The target is a transcriptional repressor from the Terrabacteria group of bacteria. Its binding site is a largely polar surface, made of one helix, the loop leading into it and a neighboring patch bearing arginines.

Target sequence: MDLKERYFNKIRSERLRLTNSRKAMIEILEDKHLTFKEIQKALANRGFYNVSTIYNNLEFLMEHKMVVEIYINNVKYYDLAMDNPMHSADSHIHVMNKQTNEITEINSPDIFDYLMEHEAFKDLDLEYIRIIVSANKKK

The starting binder, a 79-residue helical miniprotein: MDDGARLLAIDNLIAELFRRYPGNRNAYAVMYALYRGAAAQLRADPDFELPEGMDRAQVIEAWEDNADEILERIRKLDQ

In silico complex, binder last:
Amino acid sequence: MDLKERYFNKIRSERLRLTNSRKAMIEILEDKHLTFKEIQKALANRGFYNVSTIYNNLEFLMEHKMVVEIYINNVKYYDLAMDNPMHSADSHIHVMNKQTNEITEINSPDIFDYLMEHEAFKDLDLEYIRIIVSANKKK
Amino acid sequence: MDDGARLLAIDNLIAELFRRYPGNRNAYAVMYALYRGAAAQLRADPDFELPEGMDRAQVIEAWEDNADEILERIRKLDQ
């Protein structure tokens, strides 16, 4: 099943409204993380020019744990909650390349499984783990 | 102020309310009234000029959807 369709089906199953602007928001965030300005530009390209719509939909999606805020090098990004929208275990590691300022993703569910089950957290009911790596490319 | 600038001013006011008063019931009530009023004006006045590139039907749909969403949030706060 397409990633966006998982989110659409979740909204429908909870009897929540799936507006065209919500569909567009989920679609532009598929497989990437965007700043607010990048969201605004992407939505304008789809005919959604009103900035208040962005705030309205981000508030909705974050309340329902479908979007999360992440900070990479003091910049706020918005990202879909990839593996479990209701409880957000993000299996993607975000790698900041300090030489190019590019952000890439490593998909490593085994690292997250190891951390989620680690003894250090035994007394905690974990909601999510986020891993952000700052690195330079090796010589 | 032309019609397009008035539309953008209303939109920016709503955005400011989201930024300054997150989760505030009274702010939501003001947002609801602004969305409904602006959408109703667009429906009632086919000569209302939108900024270049904006589709009238999409703006009306988005603002009515936004109003419905705000009403749901007010309802949740009142529970």
């Amino acid at each position: 099943m397409d990633l966006k369709e998982r989110y659409f089906n979740k909204i429908r199953s909870e009897r929540l409204r799936l507006t065209n602007s919500r569909k567009a928001m989920i679609e532009i965030l598929e497989d990437k993380h965007l700043t607010f300005k990048e969201i605004q530009k992407a939505l304008a390209n789809r005919g959604f020019y009103n900035v208040s719509t962005i705030y309205n939909n981000l508030e909705f999606l974050m309340e329902h744990k479908m979007v999360v805020e992440i900070y990479i090098n003091n910049v706020k990004y918005y990202d879909l909650a990839m593996d479990n929208p209701m409880h957000s275990a993000d299996s993607h590691i975000h790698v900041m390349n300090k030489q190019t300022n590019e952000i890439t993703e490593i998909n490593s569910p085994d690292i997250f499984d190891y951390l989620m089950e680690h003894e250090a957290f035994k007394d905690l009911d974990l909601e999510y783990i986020r891993i952000i790596v700052s690195a330079n490319k090796k010589k | 102020m032309d019609d397009g600038a008035r539309l953008l001013a209303i939109d920016n006011l709503i955005a400011e309310l989201f930024r300054r008063y997150p989760g505030n019931r009274n702010a939501y009530a003001v947002m609801y009234a602004l969305y409904r009023g602006a959408a109703a004006q667009l429906r009632a006045d086919p000569d209302f000029e939108l900024p270049e590139g904006m589709d009238r039907a999409q703006v009306i749909e988005a603002w009515e959807d936004n109003a419905d969403e705000i009403l749901e949030r007010i309802r949740k706060l009142d529970q």

On the target, the loop from G47 to N50 leads into a helix carrying S52, T53, Y55, N56, E59 and E63, with R17 and R22 nearby. Every mutation is made in the binder, and each design is compared with the template, the best design so far. All structures and changes in binding here come from computer prediction, with nothing measured at the bench.

## Design 1: Y28H and E61T

Binder Y28 lies against target E59 and hydrogen-bonds to it, while binder E61 hydrogen-bonds to target N20. What happens when Y28H and E61T shorten both side chains?

The pair is expected to hurt badly, and the binder can no longer be placed reliably. The shorter residues may fail to reach their partners, though either loss could be responsible.

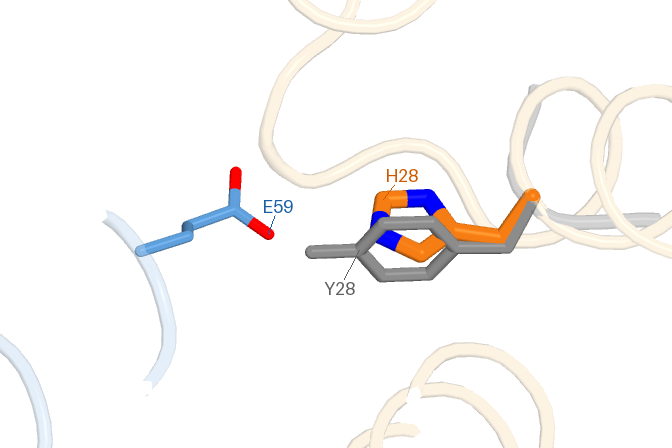
Y28H near target E59, overlaid on the template's pose, with the old side chain gray, the new one orange and target residues blue. These views use one predicted model apiece and draw its polar contacts as dashes; a bond that most other predictions lack is treated as absent in the text.

## Design 2: R19E and D68S

Binder R19 rests on target Y55, and binder D68 forms a salt bridge with target R17. How does the design fare when R19E reverses one charge and D68S removes the other?

It underperforms in silico. The binder sits differently, and neither new residue keeps a steady contact. The original pair may help set its orientation from separate helices.

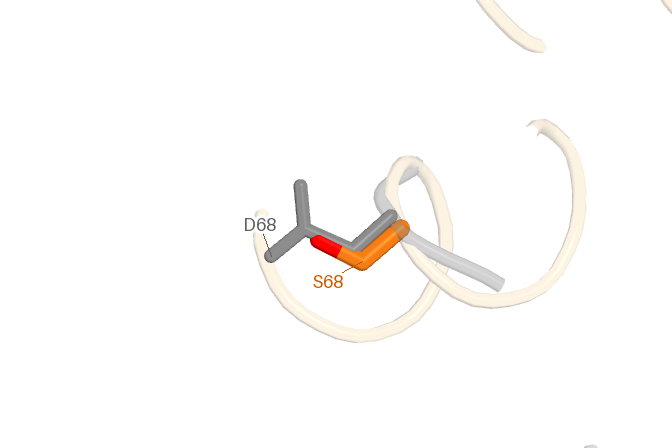
D68S, with the template laid onto the new pose and no target residue near enough to draw.

## Design 3: N66D and R73N

Binder N66 hydrogen-bonds to target T53 and N56. Binder R73 also bonds to target N56 and makes a salt bridge with target E59. What do N66D and R73N do?

They are expected to hurt severely, leaving no dependable binding arrangement. Aspartate keeps asparagine's shape but loses its hydrogen-bond donor, while asparagine lacks arginine's reach and charge. Either could disrupt the network around target N56.

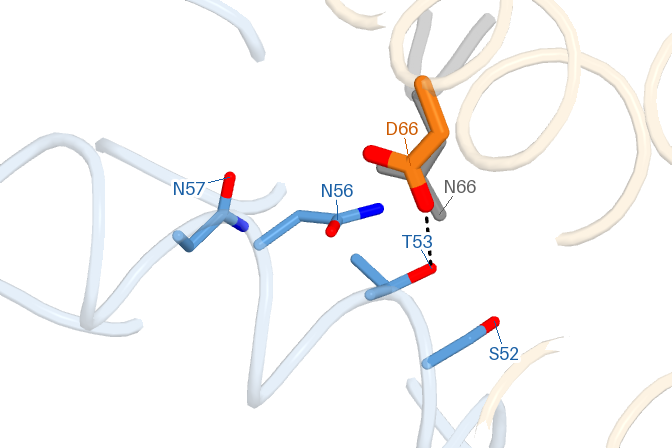
N66D beside target S52, T53, N56 and N57.

## Design 4: D11H and Q58Y

Binder D11 hydrogen-bonds to the backbone of target V51 and S52 and to the S52 side chain, while binder Q58 touches target G47. What follows when D11H and Q58Y put rings in both places?

The design underperforms by a wide margin in silico, and its placement becomes uncertain. The first turn of a helix exposes backbone NH groups that suit a carboxylate. D11 probably caps the target helix this way, a job histidine would do poorly, although Q58Y may contribute.

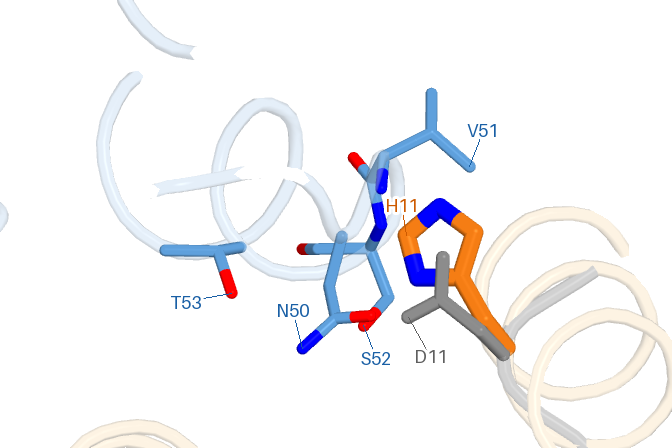
D11H overlaid on the template's pose, with target N50, V51, S52 and T53.

## Design 5: I14L and R73E

Binder I14 sits against target S52, and binder R73 engages target N56 and E59. What comes of reshaping the first with I14L and reversing the second's charge with R73E?

The combination is expected to hurt. The binder shifts to an arrangement in which neither residue consistently meets the target. Repulsion between the new glutamate and target E59 is a plausible cause, but leucine's effect cannot be separated out.

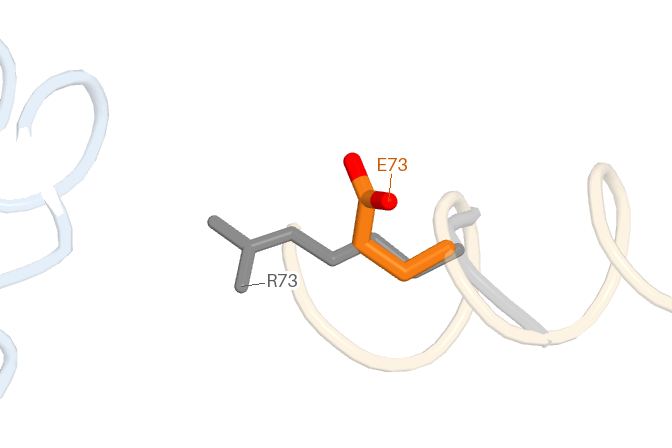
R73E, with the template superimposed on the new pose and no target residue within drawing range.

## Design 6: E72L and R73L

Binder E72 has no regular partner, whereas its neighbor R73 reaches target N56 and E59. What if E72L and R73L make both hydrophobic?

In silico, this underperforms the template. The binder is repositioned, with L73 only grazing target Y49. Leucine's side chain offers neither charge nor hydrogen bonds, which probably suits this polar surface poorly.

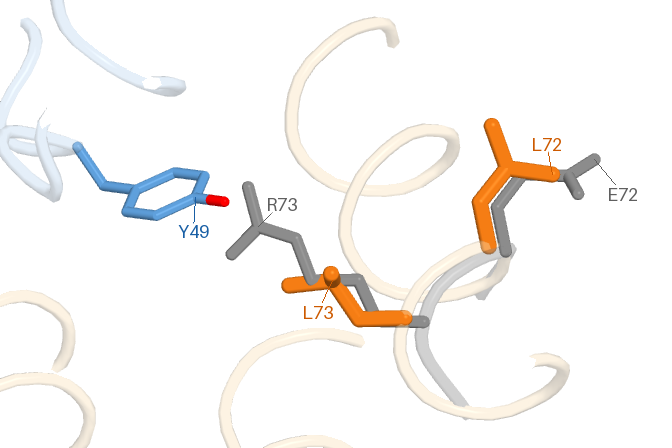
R73L and E72L with target Y49, the template laid onto the new pose.

## Design 7: I14R and E72L

Suppose E72L, at that uninvolved position, is paired with I14R, which replaces the isoleucine touching target S52. Which way does the prediction move?

These mutations are expected to hurt greatly, and no reliable complex emerges. A long, charged arginine may crowd the area where binder D11 meets target S52. E72L is never tested alone, so its share is unknown.

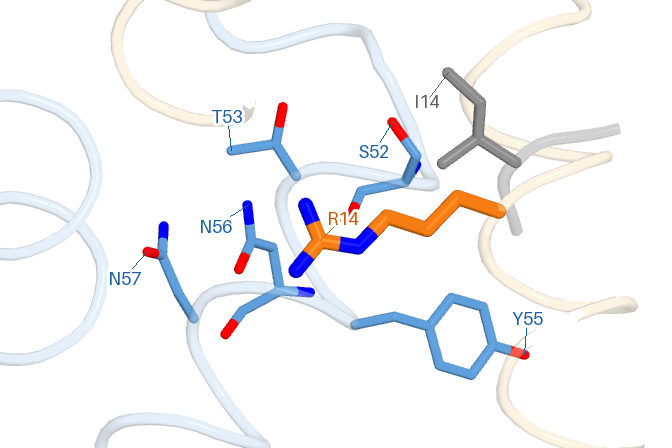
I14R on the template's pose, near target S52, T53, Y55, N56 and N57.

## Design 8: D11Y and K76N

Binder D11 holds the start of the target helix at V51 and S52, and binder K76 pairs with target E63 near the other end. How do D11Y and K76N compare?

They underperform heavily in silico, with no settled position for the binder. Tyrosine is bulky and neutral, and asparagine cannot form a salt bridge, so both ends of the helix may be released together.

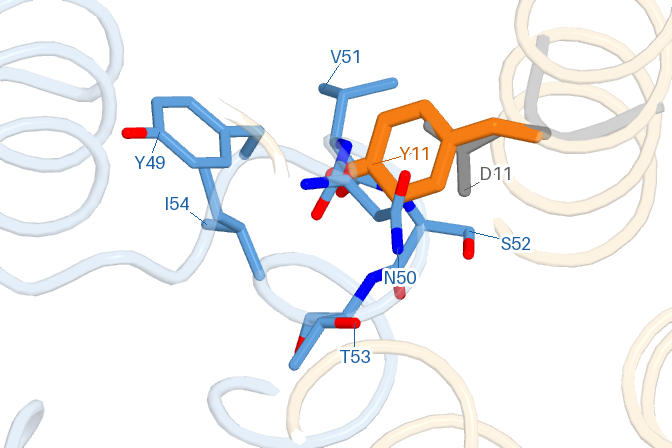
D11Y on the template's pose, among target residues Y49 through I54.

## Design 9: N66E and R73L

Binder N66 and R73 share target N56 as a partner, and also reach target T53 and E59, respectively. What is the effect of N66E with R73L?

It is expected to hurt a great deal, and the docking becomes unreliable. Design 6 also carries R73L and suffers less, which suggests that a longer, charged residue at binder position 66 adds a cost of its own.

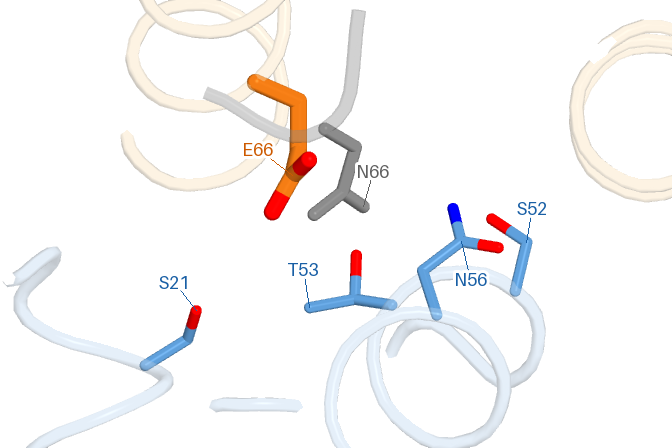
N66E with target S21, S52, T53 and N56.

## Design 10: D11A and N66H

D11A trims the side chain bonded to target V51 and S52, and N66H enlarges the one bonded to target T53 and N56. How does this trade work out?

The design underperforms sharply in silico and has no trustworthy placement. Alanine cannot cap a helix with its side chain, and histidine may not fit where asparagine does. Either might explain the result.

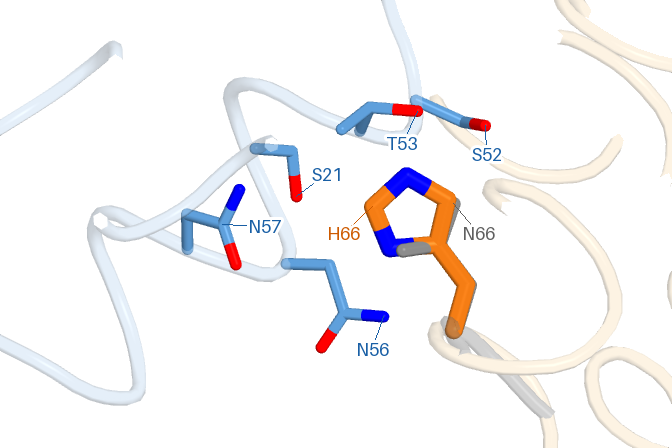
N66H overlaid on the template's pose, with target S21, S52, T53, N56 and N57.

## Design 11: F18Y and M54Q

Binder F18 lies across target Y55, N56 and E59, and M54, in a binder loop, leans on target Y49. What happens when F18Y and M54Q make both more polar?

This design strongly outperforms the template in silico and takes its place. Binder Y18 keeps the ring's packing and adds a hydrogen bond to target N56, while binder Q54 stays against target Y49. Binder Q58 now bonds to the backbone of target G47, although binder G53 loses its backbone bond to target Y49.

The tyrosine hydroxyl is a likely contributor, since it supplies a polar partner without giving up the ring. Neither mutation is tested alone, however, and both carry forward.

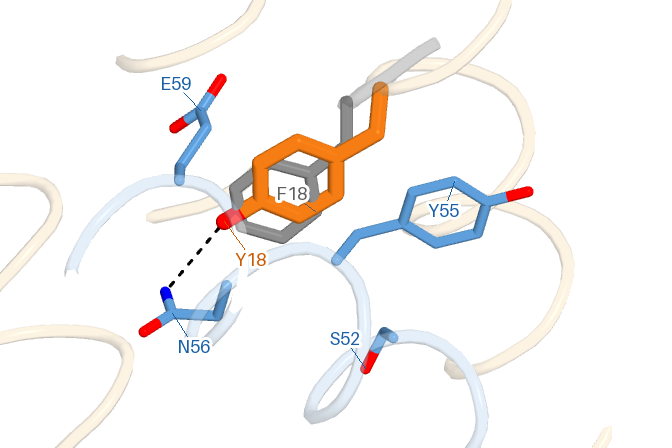
F18Y with target S52, Y55, N56 and E59.

## Design 12: N66V and E69D

In the new template, binder N66 bonds to target T53 and N56, while binder E69 pairs with target R22 and touches N56 and F60. What do you expect from N66V and E69D?

Together they underperform in silico. Binder V66 still sits against target T53 and N56 but makes no hydrogen bonds. Binder D69 forms salt bridges with target R17 and R22 and bonds to target N56. The polar contacts lost at position 66 seem to outweigh those gained at 69.

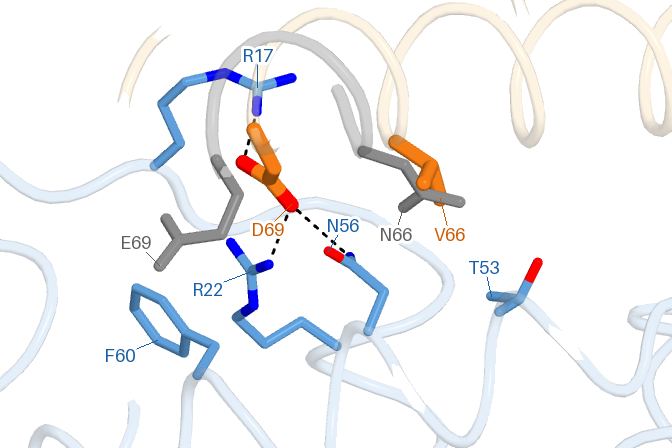
E69D and N66V among target R17, R22, T53, N56 and F60.

## Design 13: D11K and R73L

Binder D11 still bonds to target V51 and S52, and binder R73 now engages only target E59. Where do D11K and R73L lead?

They are expected to hurt substantially, and the prediction no longer settles on a complex. Lysine probably suits the partially positive start of the target helix poorly, while leucine removes the charge that complements target E59.

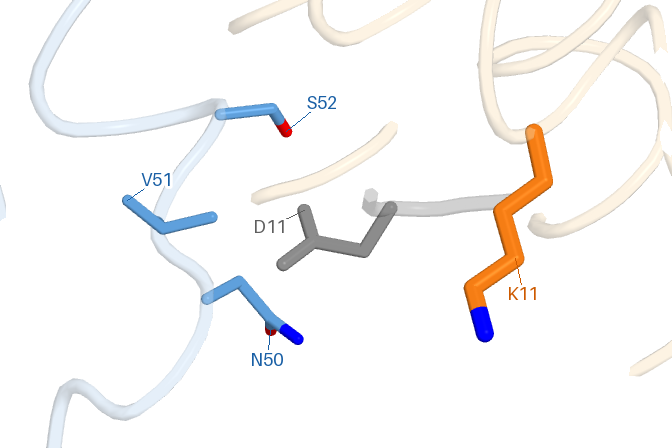
D11K on the template's pose, beside target N50, V51 and S52.

## Design 14: N66E and R73E

Binder N66 meets target T53 and N56, and binder R73 has its salt bridge to target E59. What if N66E and R73E put glutamate in both places?

The result underperforms drastically in silico, with the binder's position unresolved. Its third helix is already rich in acidic residues, and more negative charge may cause repulsion both within that helix and from target E59.

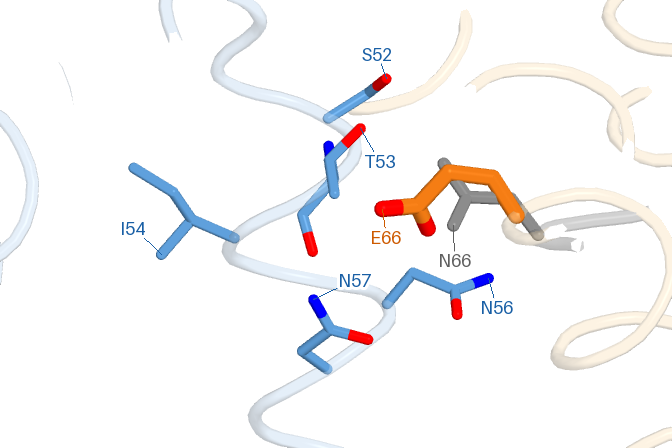
N66E on the template's pose, with target S52, T53, I54, N56 and N57.

## Design 15: D11E and N66E

D11E lengthens the side chain bonded to target V51 and S52 while keeping its charge. How does it fare alongside N66E, which replaces the amide bonded to target T53?

The pair is expected to hurt markedly, and no convincing arrangement appears. Helix capping may depend on length as well as charge. Yet N66E accompanies large losses in designs 9 and 14 too, so this cannot show that D11E is harmful alone.

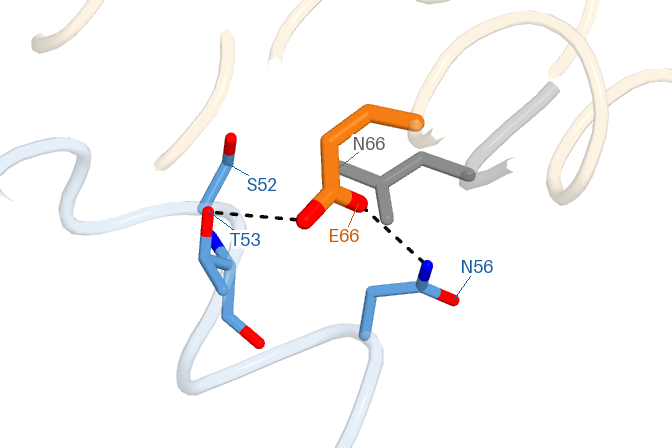
N66E next to target S52, T53 and N56.

## Design 16: A62E and E69D

Binder A62 only brushes target T53, and binder E69 pairs with target R22 while touching N56 and F60. What results when A62E extends one side chain and E69D shortens the other?

The change is expected to help, and this design becomes the template. Binder E62 nestles against target N50 and T53 and hydrogen-bonds to both. Binder D69 again bridges target R17 and R22 and bonds to target N56, and the side chains of binder N66 and R73 regain bonds to that same asparagine.

Glutamate appears to fill space that alanine leaves unused. E69D also occurs in design 12, with the opposite outcome, so its attractive contacts do not establish its separate value.

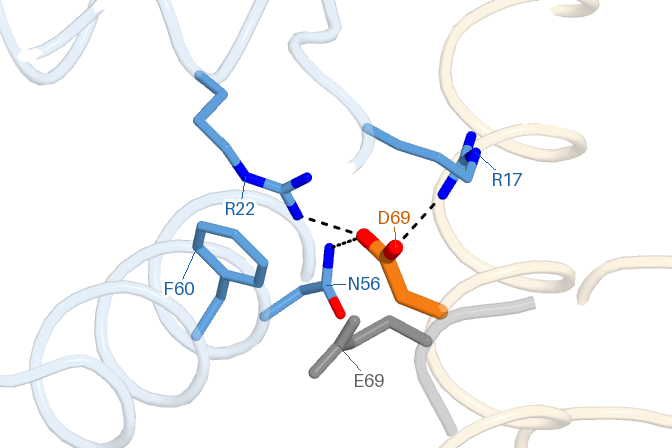
E69D with target R17, R22, N56 and F60.

## Design 17: D11G and R73V

Binder D11 contacts target N50, V51 and S52, and binder R73 links target N56 and E59, though it sits near the like charge of target R22. How does this template respond to D11G and R73V?

The design underperforms in silico. Binder G11 barely reaches its old partners, binder V73 just skims target E59, and binder E62 loses its hold on target N50. Losing the cap and salt bridge probably explains the decline. The binder does stay docked, perhaps because glycine adds no bulk or because the newer contacts compensate.

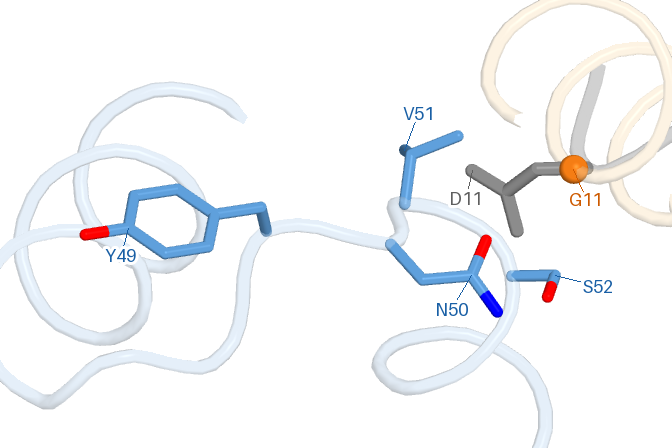
D11G beside target Y49, N50, V51 and S52.

## Design 18: E62H and R73K

E62H replaces the carboxylate bonded to target N50 and T53, while R73K keeps a positive charge where arginine meets target N56 and E59. What is the net effect?

It is expected to hurt severely. Binder H62 lies against target F48 without the former hydrogen bonds, and binder Q58 loses its bond to target G47. Binder K73 forms salt bridges with target E59 and E63 but lets go of target N56. Charge pairing apparently cannot replace the lost hydrogen bonds, though the two mutations' shares are unclear.

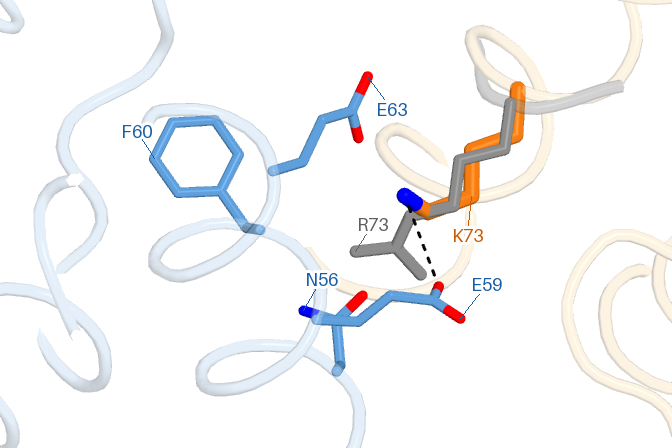
R73K with target N56, E59, F60 and E63.

## Design 19: D11K and D65F

Binder D65 touches target T19 and holds target R17 through a salt bridge and a backbone hydrogen bond. What happens when D65F joins D11K, at the position bonded to target V51 and S52?

In silico the design underperforms by a long way, and its placement is again uncertain. Both mutations remove a carboxylate from a positively polarized or charged part of the target, which probably spoils the match in both places.

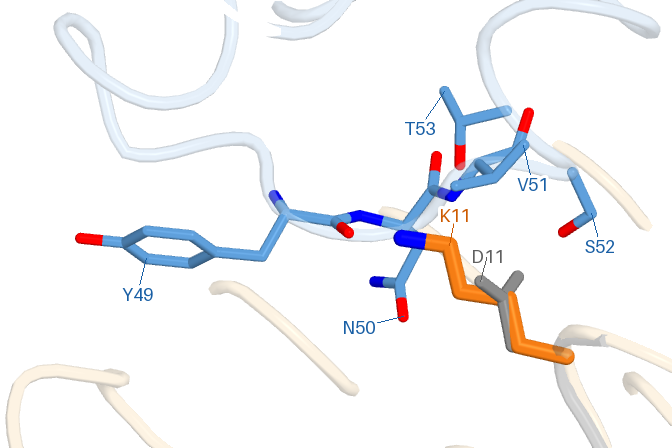
D11K overlaid on the template's pose, with target residues Y49 through T53.

## What this target wants

The best design overall is design 16, which carries F18Y, M54Q, A62E and E69D. It far outperforms the starting binder in silico, and its interface is predicted with confidence.

Final sequence: MDDGARLLAIDNLIAELYRRYPGNRNAYAVMYALYRGAAAQLRADPDFELPEGQDRAQVIEEWEDNADDILERIRKLDQ

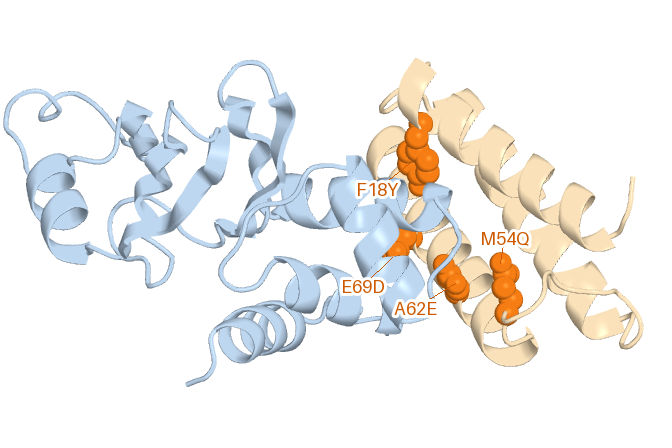
The whole final complex, with the target pale blue, the binder pale orange and side chains that differ from the start as orange spheres.

The predictions favor a binder that matches the polar groups along the target helix, although the mutations come in pairs and each position's role is an inference. At the start of that helix, they favor aspartate at binder position 11 to cap target V51 and S52, and glutamate at binder position 62 to reach target N50 and T53. Binder I14 and Q54 pack nearby, against target S52 and Y49, respectively.

In the middle, target N56 is the modelled hub. Around it the favored binder residues are a tyrosine at 18 that both packs and bonds, a neutral asparagine at 66, an aspartate at 69 and an arginine at 73. On the flanks, acidic binder residues D65, D68 and D69 face the target's R17 and R22 patch, binder Y28 and R73 engage target E59, and binder K76 pairs with target E63.

The predictions disfavor designs that replace binder D11, N66 or R73, even with close chemical relatives, as well as those that put arginine at 14 or strip the acids from 62, 65 or 68. They favor keeping this polar network and extending it with side chains of the right length to add hydrogen bonds.